# Antibody Fv design against a bacterial rhodanese domain-containing protein

Target, a bacterial rhodanese domain-containing protein: MKLGYTDVYCFRGGIPEWRSFSYPMVVNEASMKMRIKKLKPKKLAKLMKKTDIFVVDVRPKDFKRDSSFIIGSIHCPLLDLTERYHEFPKDKQIVLTDWAMRQSPLAAKYLINEGYPVIGVLKGGIERWKHDNLPVENR

Starting Fv, numbered sequentially along each chain: VH: QVQLVQSGAEVKKPGSSVKVSCKASGGTFSKSRFSWVRQAPGQGLEWMGGILLIFGMRNYAQKFQGRVTITADESTSTAYMELSSLRSEDTAVYYCARLWKSRRGKPREYWGRGTLVTVSS VL: DIQMTQSPSTLSASVGDRVTITCRASEGVEYSVAWYQQKPGKAPKLLIYKASTLQSGVPSRFSGSRSGTEFTLTISSLQPDDFATYYCQQRASPPYTFGGGTKVEIK

In silico complex, binder last:
Amino acid sequence: MKLGYTDVYCFRGGIPEWRSFSYPMVVNEASMKMRIKKLKPKKLAKLMKKTDIFVVDVRPKDFKRDSSFIIGSIHCPLLDLTERYHEFPKDKQIVLTDWAMRQSPLAAKYLINEGYPVIGVLKGGIERWKHDNLPVENR
Amino acid sequence: QVQLVQSGAEVKKPGSSVKVSCKASGGTFSKSRFSWVRQAPGQGLEWMGGILLIFGMRNYAQKFQGRVTITADESTSTAYMELSSLRSEDTAVYYCARLWKSRRGKPREYWGRGTLVTVSS
Amino acid sequence: DIQMTQSPSTLSASVGDRVTITCRASEGVEYSVAWYQQKPGKAPKLLIYKASTLQSGVPSRFSGSRSGTEFTLTISSLQPDDFATYYCQQRASPPYTFGGGTKVEIK
């Protein structure tokens, strides 16, 4: 059973409660149709060596289990994104990441609708990135 | 004009539930953050929880986790707060607050007038 | 949870006085502190956000400042309309806790 919780993606046909998604259904209907590219960790790592990619990690601020971040990434929790997104460059390609790709697609869709050049989300989040032994820094 | 209209005062028995509504007008409803704040007689302000509508994110103070549910209905531009298993200590004025940021970036914050909920036998 | 310790709880002052109210956060909150004014029977009114930014329509005699985890609301010259209860709130991390309040009373 799926509930109308914040962490559940809203697709037609699987909606547990249509009233709980009233705002997502009106504004997010276009956003739900939006396809977001999923970049494998090794592909993103190669792109970052060749191009100045702006990587945004949307994990919560109090994520105490894991203080590691992709080197050079910016931490902007999803809860803060609507207040801080204007700080992001409009002239750099943007990739969103989180722990396991549950919330980064929401952030990506939001930024695309605000006119930002998002190229995708990190497939499998930082969990897969670390599993692939790609570099991180502790903060 | 942005306005928040809250539902009327309620008298409830212990063990029951209350659902307070907060109807918003003006601005883009889906770009709002709603907070629910209560104030017991003679006491300070207590943050209960909130919802960030664009992402459907809900956060609750631990004190109310399991008893409070915050929802919204875009078709009626109304936010809701439901508090279950009421006790006499839940007697308070319940406020909704709407934080809304226009595309030009200036934050706006609006408060409802409050809803008195009295819990008594 | 981040605690907001507000002092004093009550303050007696005369019209024209400089009034200072302090809040201390139990953890770092950067500049994410708001100040509210509340009069009896009314909803709170936002005065200051981001520690020092004056909300539109708020008189310039109100100001806010930060030093580390200590935040200060100042009224440079108290007016009759300023006798009220004041609250700080941290907005850095939920739950977005309030301070205990400061009642500003006529001396």

All structures and binding changes described here are computed predictions, not experimental observations.

## The CDR-H2 loop

The first candidate carries heavy-chain L53V, at a CDR-H2 leucine that has no consistent contact with the target. The mutation is predicted to destabilize the complex, and the starting design remains the template. Valine yields no reliable binding geometry. Lost contacts cannot explain this, but the leucine may support the loop that presents its neighbors to the target.

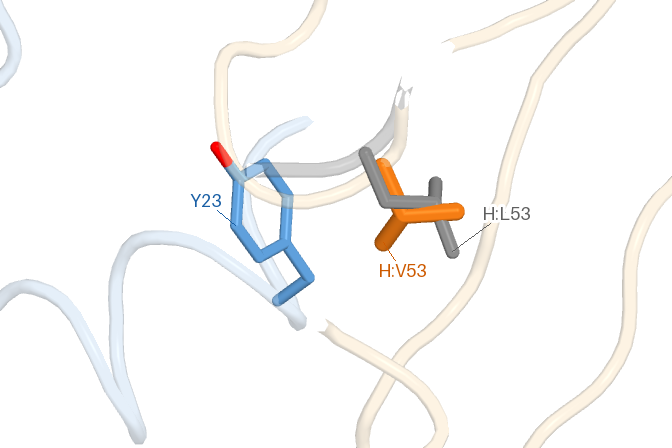
Heavy-chain L53V near target Y23, overlaid on the template's pose, with the old side chain gray, the new one orange and target residues blue. Here and below, any dashes link polar atoms that lie close in one sampled model; a bond that most other predictions lack is treated as absent in the text.

Next comes heavy-chain F55I/G56N. F55 lies against target L78, L81, T82, L106 and Y110, while G56 only grazes Y5. The pair is predicted to destabilize the complex severely and is dropped. With no dependable placement of the binder, the causes are conjecture: isoleucine may cover this largely hydrophobic patch less well than a ring, or the turn may need glycine's flexibility.

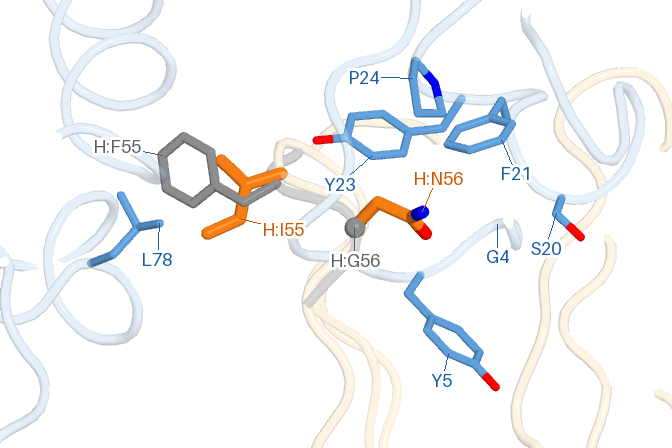
Heavy-chain F55I/G56N overlaid on the template's pose, with target residues including Y5, F21, Y23 and L78.

## CDR-L3 and the heavy-chain loops

Light-chain S93D puts an acid in place of a CDR-L3 serine with no regular target partner. Predicted stability is essentially unchanged, so the template stays. The binder shifts and the aspartate touches target K61, though without a salt bridge. A loose contact with a flexible lysine is probably worth little.

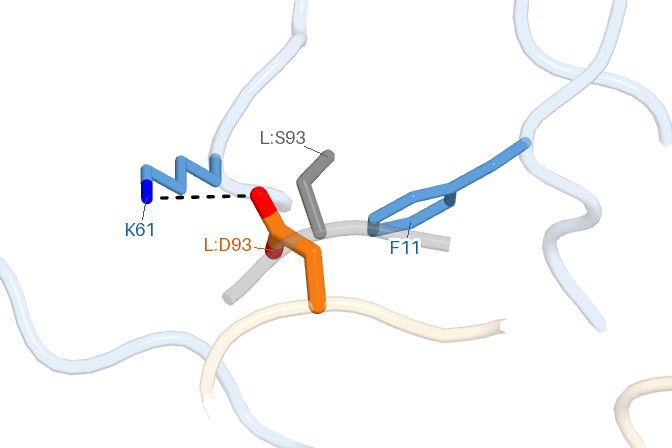
Light-chain S93D with target F11 and K61.

Heavy-chain L53P returns to the CDR-H2 leucine that lacks a lasting target contact. This candidate is predicted to destabilize the complex greatly and is set aside. Its binding geometry is uncertain. Proline restricts the backbone and removes an amide hydrogen, which could distort the loop.

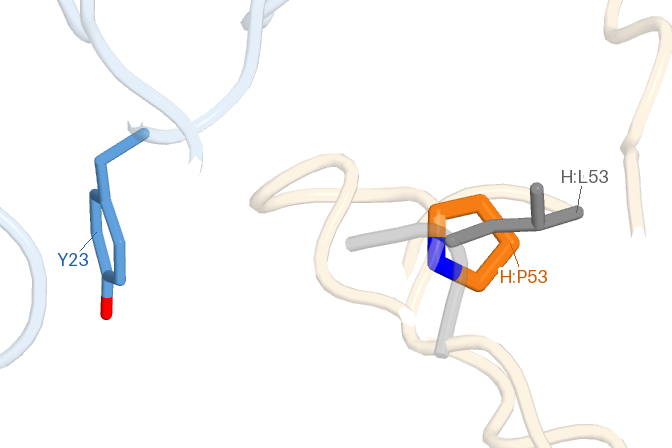
Heavy-chain L53P near target Y23.

Heavy-chain L53I exchanges the same leucine for its isomer. The complex is predicted to be about as stable as before, and the template keeps leucine. The binder moves somewhat, and isoleucine likewise forms no consistent contact. Together, the substitutions suggest that the loop needs a leucine-sized aliphatic residue here. Branching near the backbone is unlikely to be valine's problem, since isoleucine shares it.

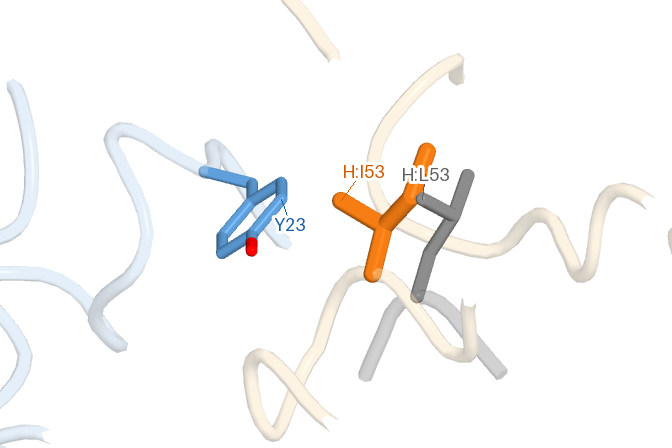
Heavy-chain L53I near target Y23.

Heavy-chain L53P/R103P combines the CDR-H2 proline with another in CDR-H3. Neither original residue steadily engages the target in this template. A large destabilization is predicted, and neither mutation is kept. The binder cannot be placed with confidence. L53P alone is already very damaging, so this says little about R103P.

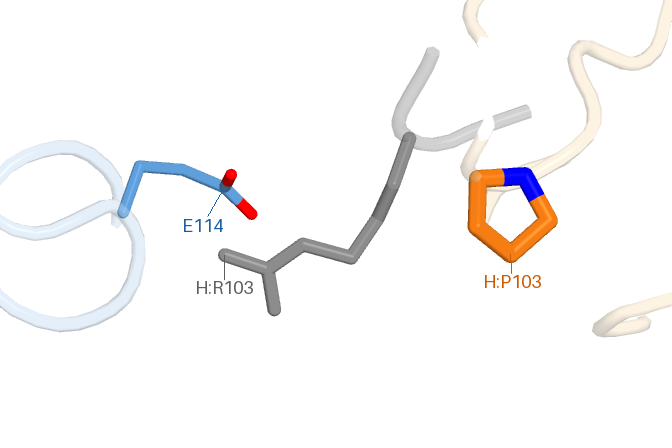
Heavy-chain R103P overlaid on the template's pose, near target E114.

## Around target L79

Heavy-chain L52V shortens a CDR-H2 leucine that rests against target L79. It is predicted to destabilize the complex sharply, so leucine stays. No trustworthy arrangement emerges for the variant. Valine plausibly lacks the reach to maintain this hydrophobic contact.

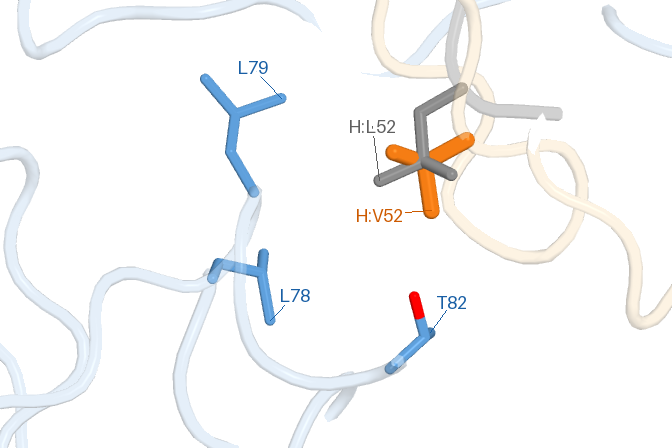
Heavy-chain L52V with target L78, L79 and T82.

The following candidate pairs heavy-chain M57R with light-chain P94K. The methionine covers target L78 and L79, and the proline also meets L79. Together the mutations are predicted to destabilize the complex heavily, and both are discarded. The new contacts cannot be resolved, nor the blame divided. Each mutation brings a charge to a nonpolar surface, where shedding water would be costly.

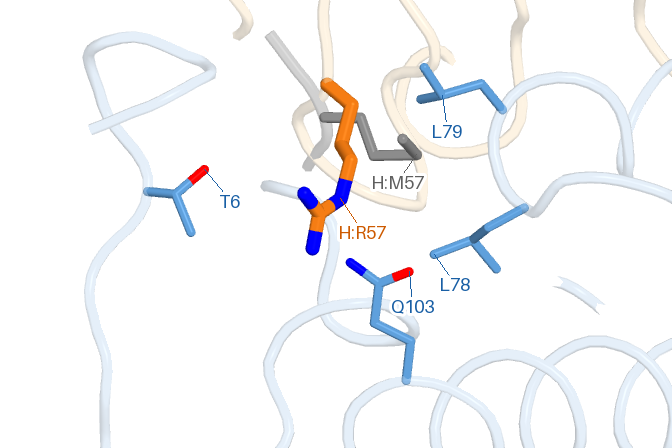
Heavy-chain M57R with target T6, L78, L79 and Q103.

## CDR-L1 and the surrounding loops

Light-chain S32R lengthens a CDR-L1 serine that makes no steady contact. The mutation is predicted to stabilize the complex, and this candidate becomes the template. As the binder shifts, the arginine lies along target D80 and forms a salt bridge with it. Reaching an acid that serine does not engage probably outweighs the repulsion from nearby target R84.

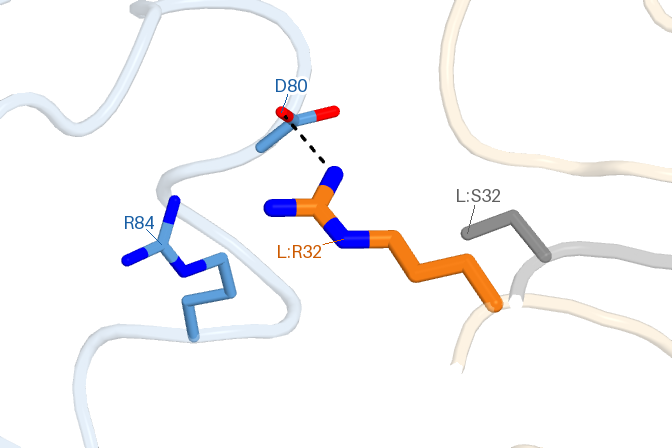
Light-chain S32R with target D80 and R84.

Heavy-chain R103S is then combined with light-chain Y96G. In the new template, R103 hydrogen-bonds to the backbone of target N113, and Y96 brushes L79. This combination is predicted to destabilize the complex markedly and goes no further. The binder has no well-defined position. Losing the hydrogen bond, leaving a gap where the ring was, or both could be responsible.

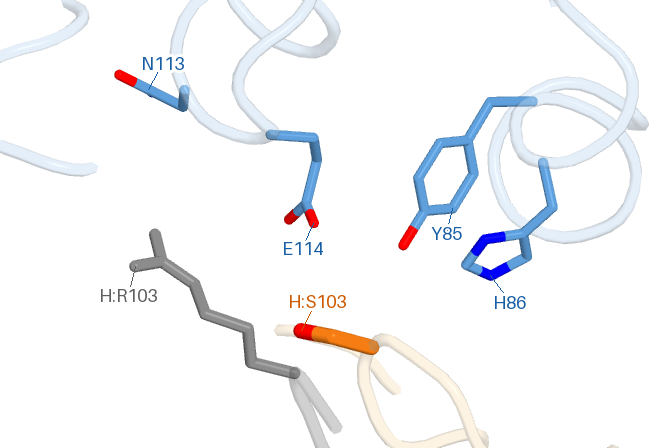
Heavy-chain R103S with target Y85, H86, N113 and E114.

Heavy-chain M57L offers a different nonpolar side chain where methionine contacts target L78 and L79. The prediction shows no real change in stability, and methionine is retained. Leucine meets the same partners, although the binder shifts and light-chain R32 no longer packs closely against D80. Hydrophobic bulk seems to matter more here than methionine's exact shape.

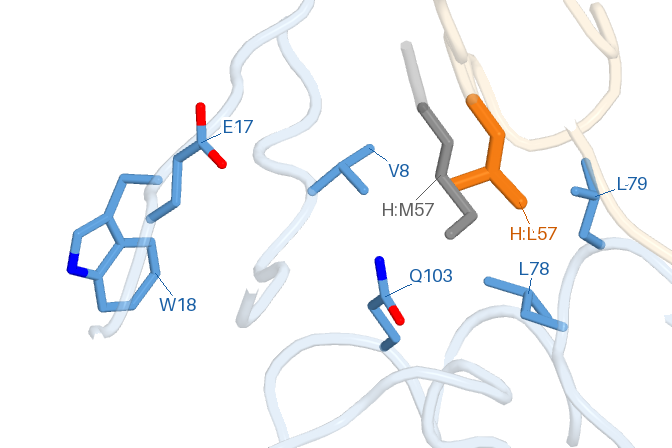
Heavy-chain M57L with target residues including V8, W18, L78 and L79.

## Around target E83 and K61

Heavy-chain K101V replaces a CDR-H3 lysine that hydrogen-bonds to target H86. This candidate is predicted to stabilize the complex and takes over as the template. Valine sits against target E83, and the binder resettles, gaining salt bridges from heavy-chain K31 to target E114 and from light-chain K50 to target E87. Light-chain R32 loses its close packing with D80. The compact side chain may allow a better overall seating, so the benefit need not come from valine's own contact.

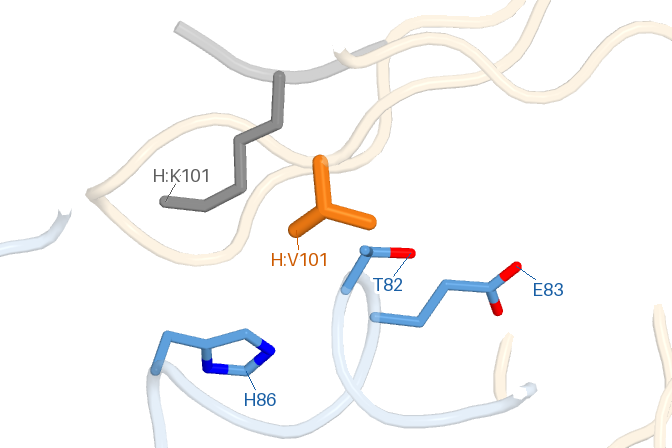
Heavy-chain K101V with target T82, E83 and H86, the old binder overlaid on the new pose.

Light-chain S93D is tried again on this template, where the serine just skims target K61. Its predicted effect on the complex is negligible, and serine stays. Aspartate makes fuller contact with K61, again without a salt bridge. Similar results in both backgrounds suggest that this contact adds little.

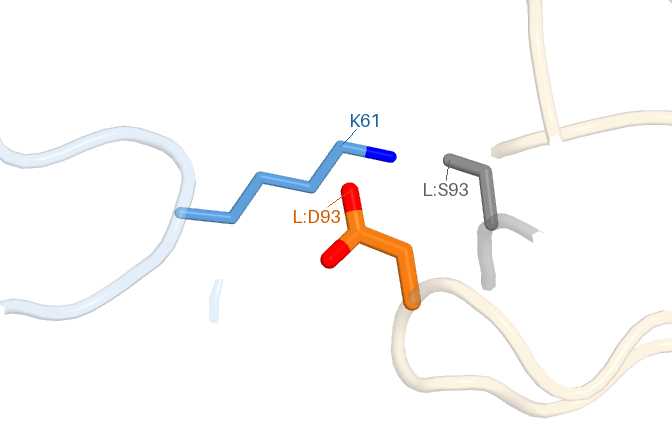
Light-chain S93D with target K61.

The next candidate joins heavy-chain F34H to light-chain Y96R. F34, in CDR-H1, has no consistent target contact, and Y96 only lightly touches L79. The pair is predicted to stabilize the complex, and both mutations enter the template. The binder adopts a different pose, in which R96 forms a salt bridge with target E83 while H34 has no steady partner on the target. The charge pairing is an attractive explanation, but histidine could contribute indirectly.

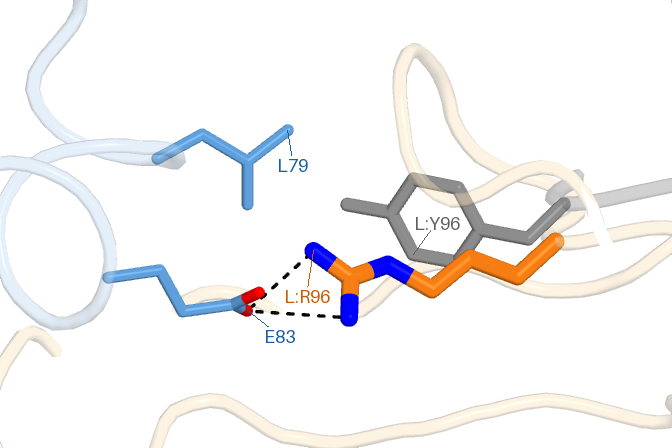
Light-chain Y96R with target L79 and E83.

Light-chain R96G removes the side chain that pairs with target E83, leaving heavy-chain H34 in place. It is predicted to destabilize the complex, so arginine is kept. Glycine makes no lasting contact, and the binder shifts. This supports a role for the salt bridge, although glycine also removes bulk and loosens the backbone. Because the comparison is not with tyrosine, it does not settle how much of the earlier gain belongs to Y96R.

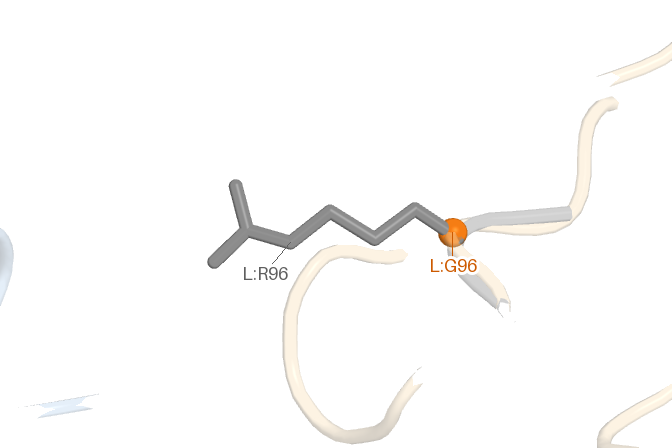
Light-chain R96G, with the old binder overlaid on the new pose and no target residue close enough to draw.

## The Y110 contact

Heavy-chain I54V trims a CDR-H2 isoleucine that leans on target Y110. The complex is predicted to be neither stabilized nor destabilized appreciably, and the template is unchanged. Valine preserves the Y110 contact with a shift in pose, so the extra carbon appears dispensable.

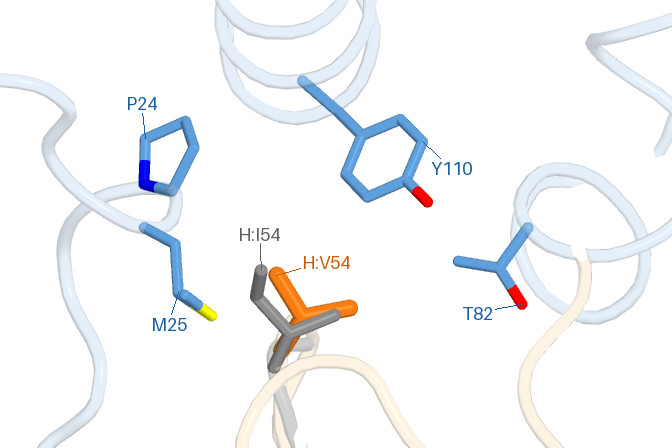
Heavy-chain I54V with target P24, M25, T82 and Y110, the old binder overlaid on the new pose.

## What the target wants

The best design carries heavy-chain F34H/K101V and light-chain S32R/Y96R. It is predicted to form a far more stable complex than the starting design, with a confidently modelled interface.

Final sequence: VH: QVQLVQSGAEVKKPGSSVKVSCKASGGTFSKSRHSWVRQAPGQGLEWMGGILLIFGMRNYAQKFQGRVTITADESTSTAYMELSSLRSEDTAVYYCARLWVSRRGKPREYWGRGTLVTVSS VL: DIQMTQSPSTLSASVGDRVTITCRASEGVEYRVAWYQQKPGKAPKLLIYKASTLQSGVPSRFSGSRSGTEFTLTISSLQPDDFATYYCQQRASPPRTFGGGTKVEIK

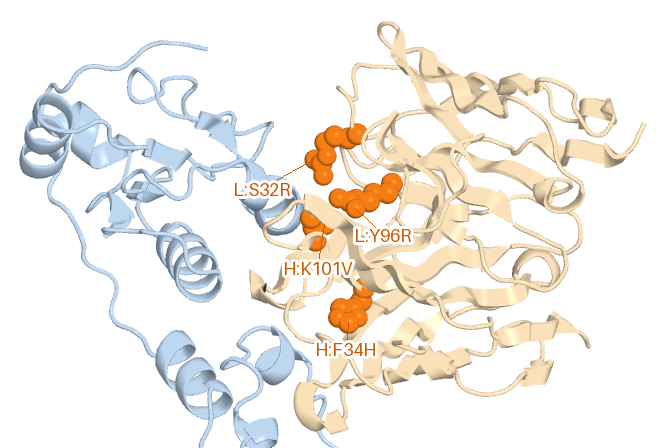
The final complex, with the target pale blue, the binder pale orange and side chains that differ from the start as orange spheres.

The predictions favor keeping a hydrophobic CDR-H2 against the target's helical surface. Heavy-chain F55 spans target L78, L81, T82, L106 and Y110, while heavy-chain L52 and M57 and light-chain P94 surround L79. Heavy-chain position 52 prefers leucine to valine, 53 accepts leucine or isoleucine, 54 isoleucine or valine, and 57 methionine or leucine.

Beside this patch, they favor positive side chains that reach the target's acids. In the final model, light-chain R32 pairs with D80 and E83, light-chain R96 and heavy-chain R33 with E83, and heavy-chain K31 with E114. Charge is not helpful everywhere: heavy-chain position 101 does better with valine, which lies against E83 and makes a backbone hydrogen bond to Y85. Heavy-chain R103 extends the interface across Y85, K90 and Y116 and hydrogen-bonds to the E114 backbone, despite the like charge of K90.

The predictions argue against valine at heavy-chain 52 or 53, proline at heavy-chain 53 and glycine at light-chain 96. On evidence from paired mutations only, they also discourage altering heavy-chain F55 and G56 together or placing positive charges against target L78 and L79.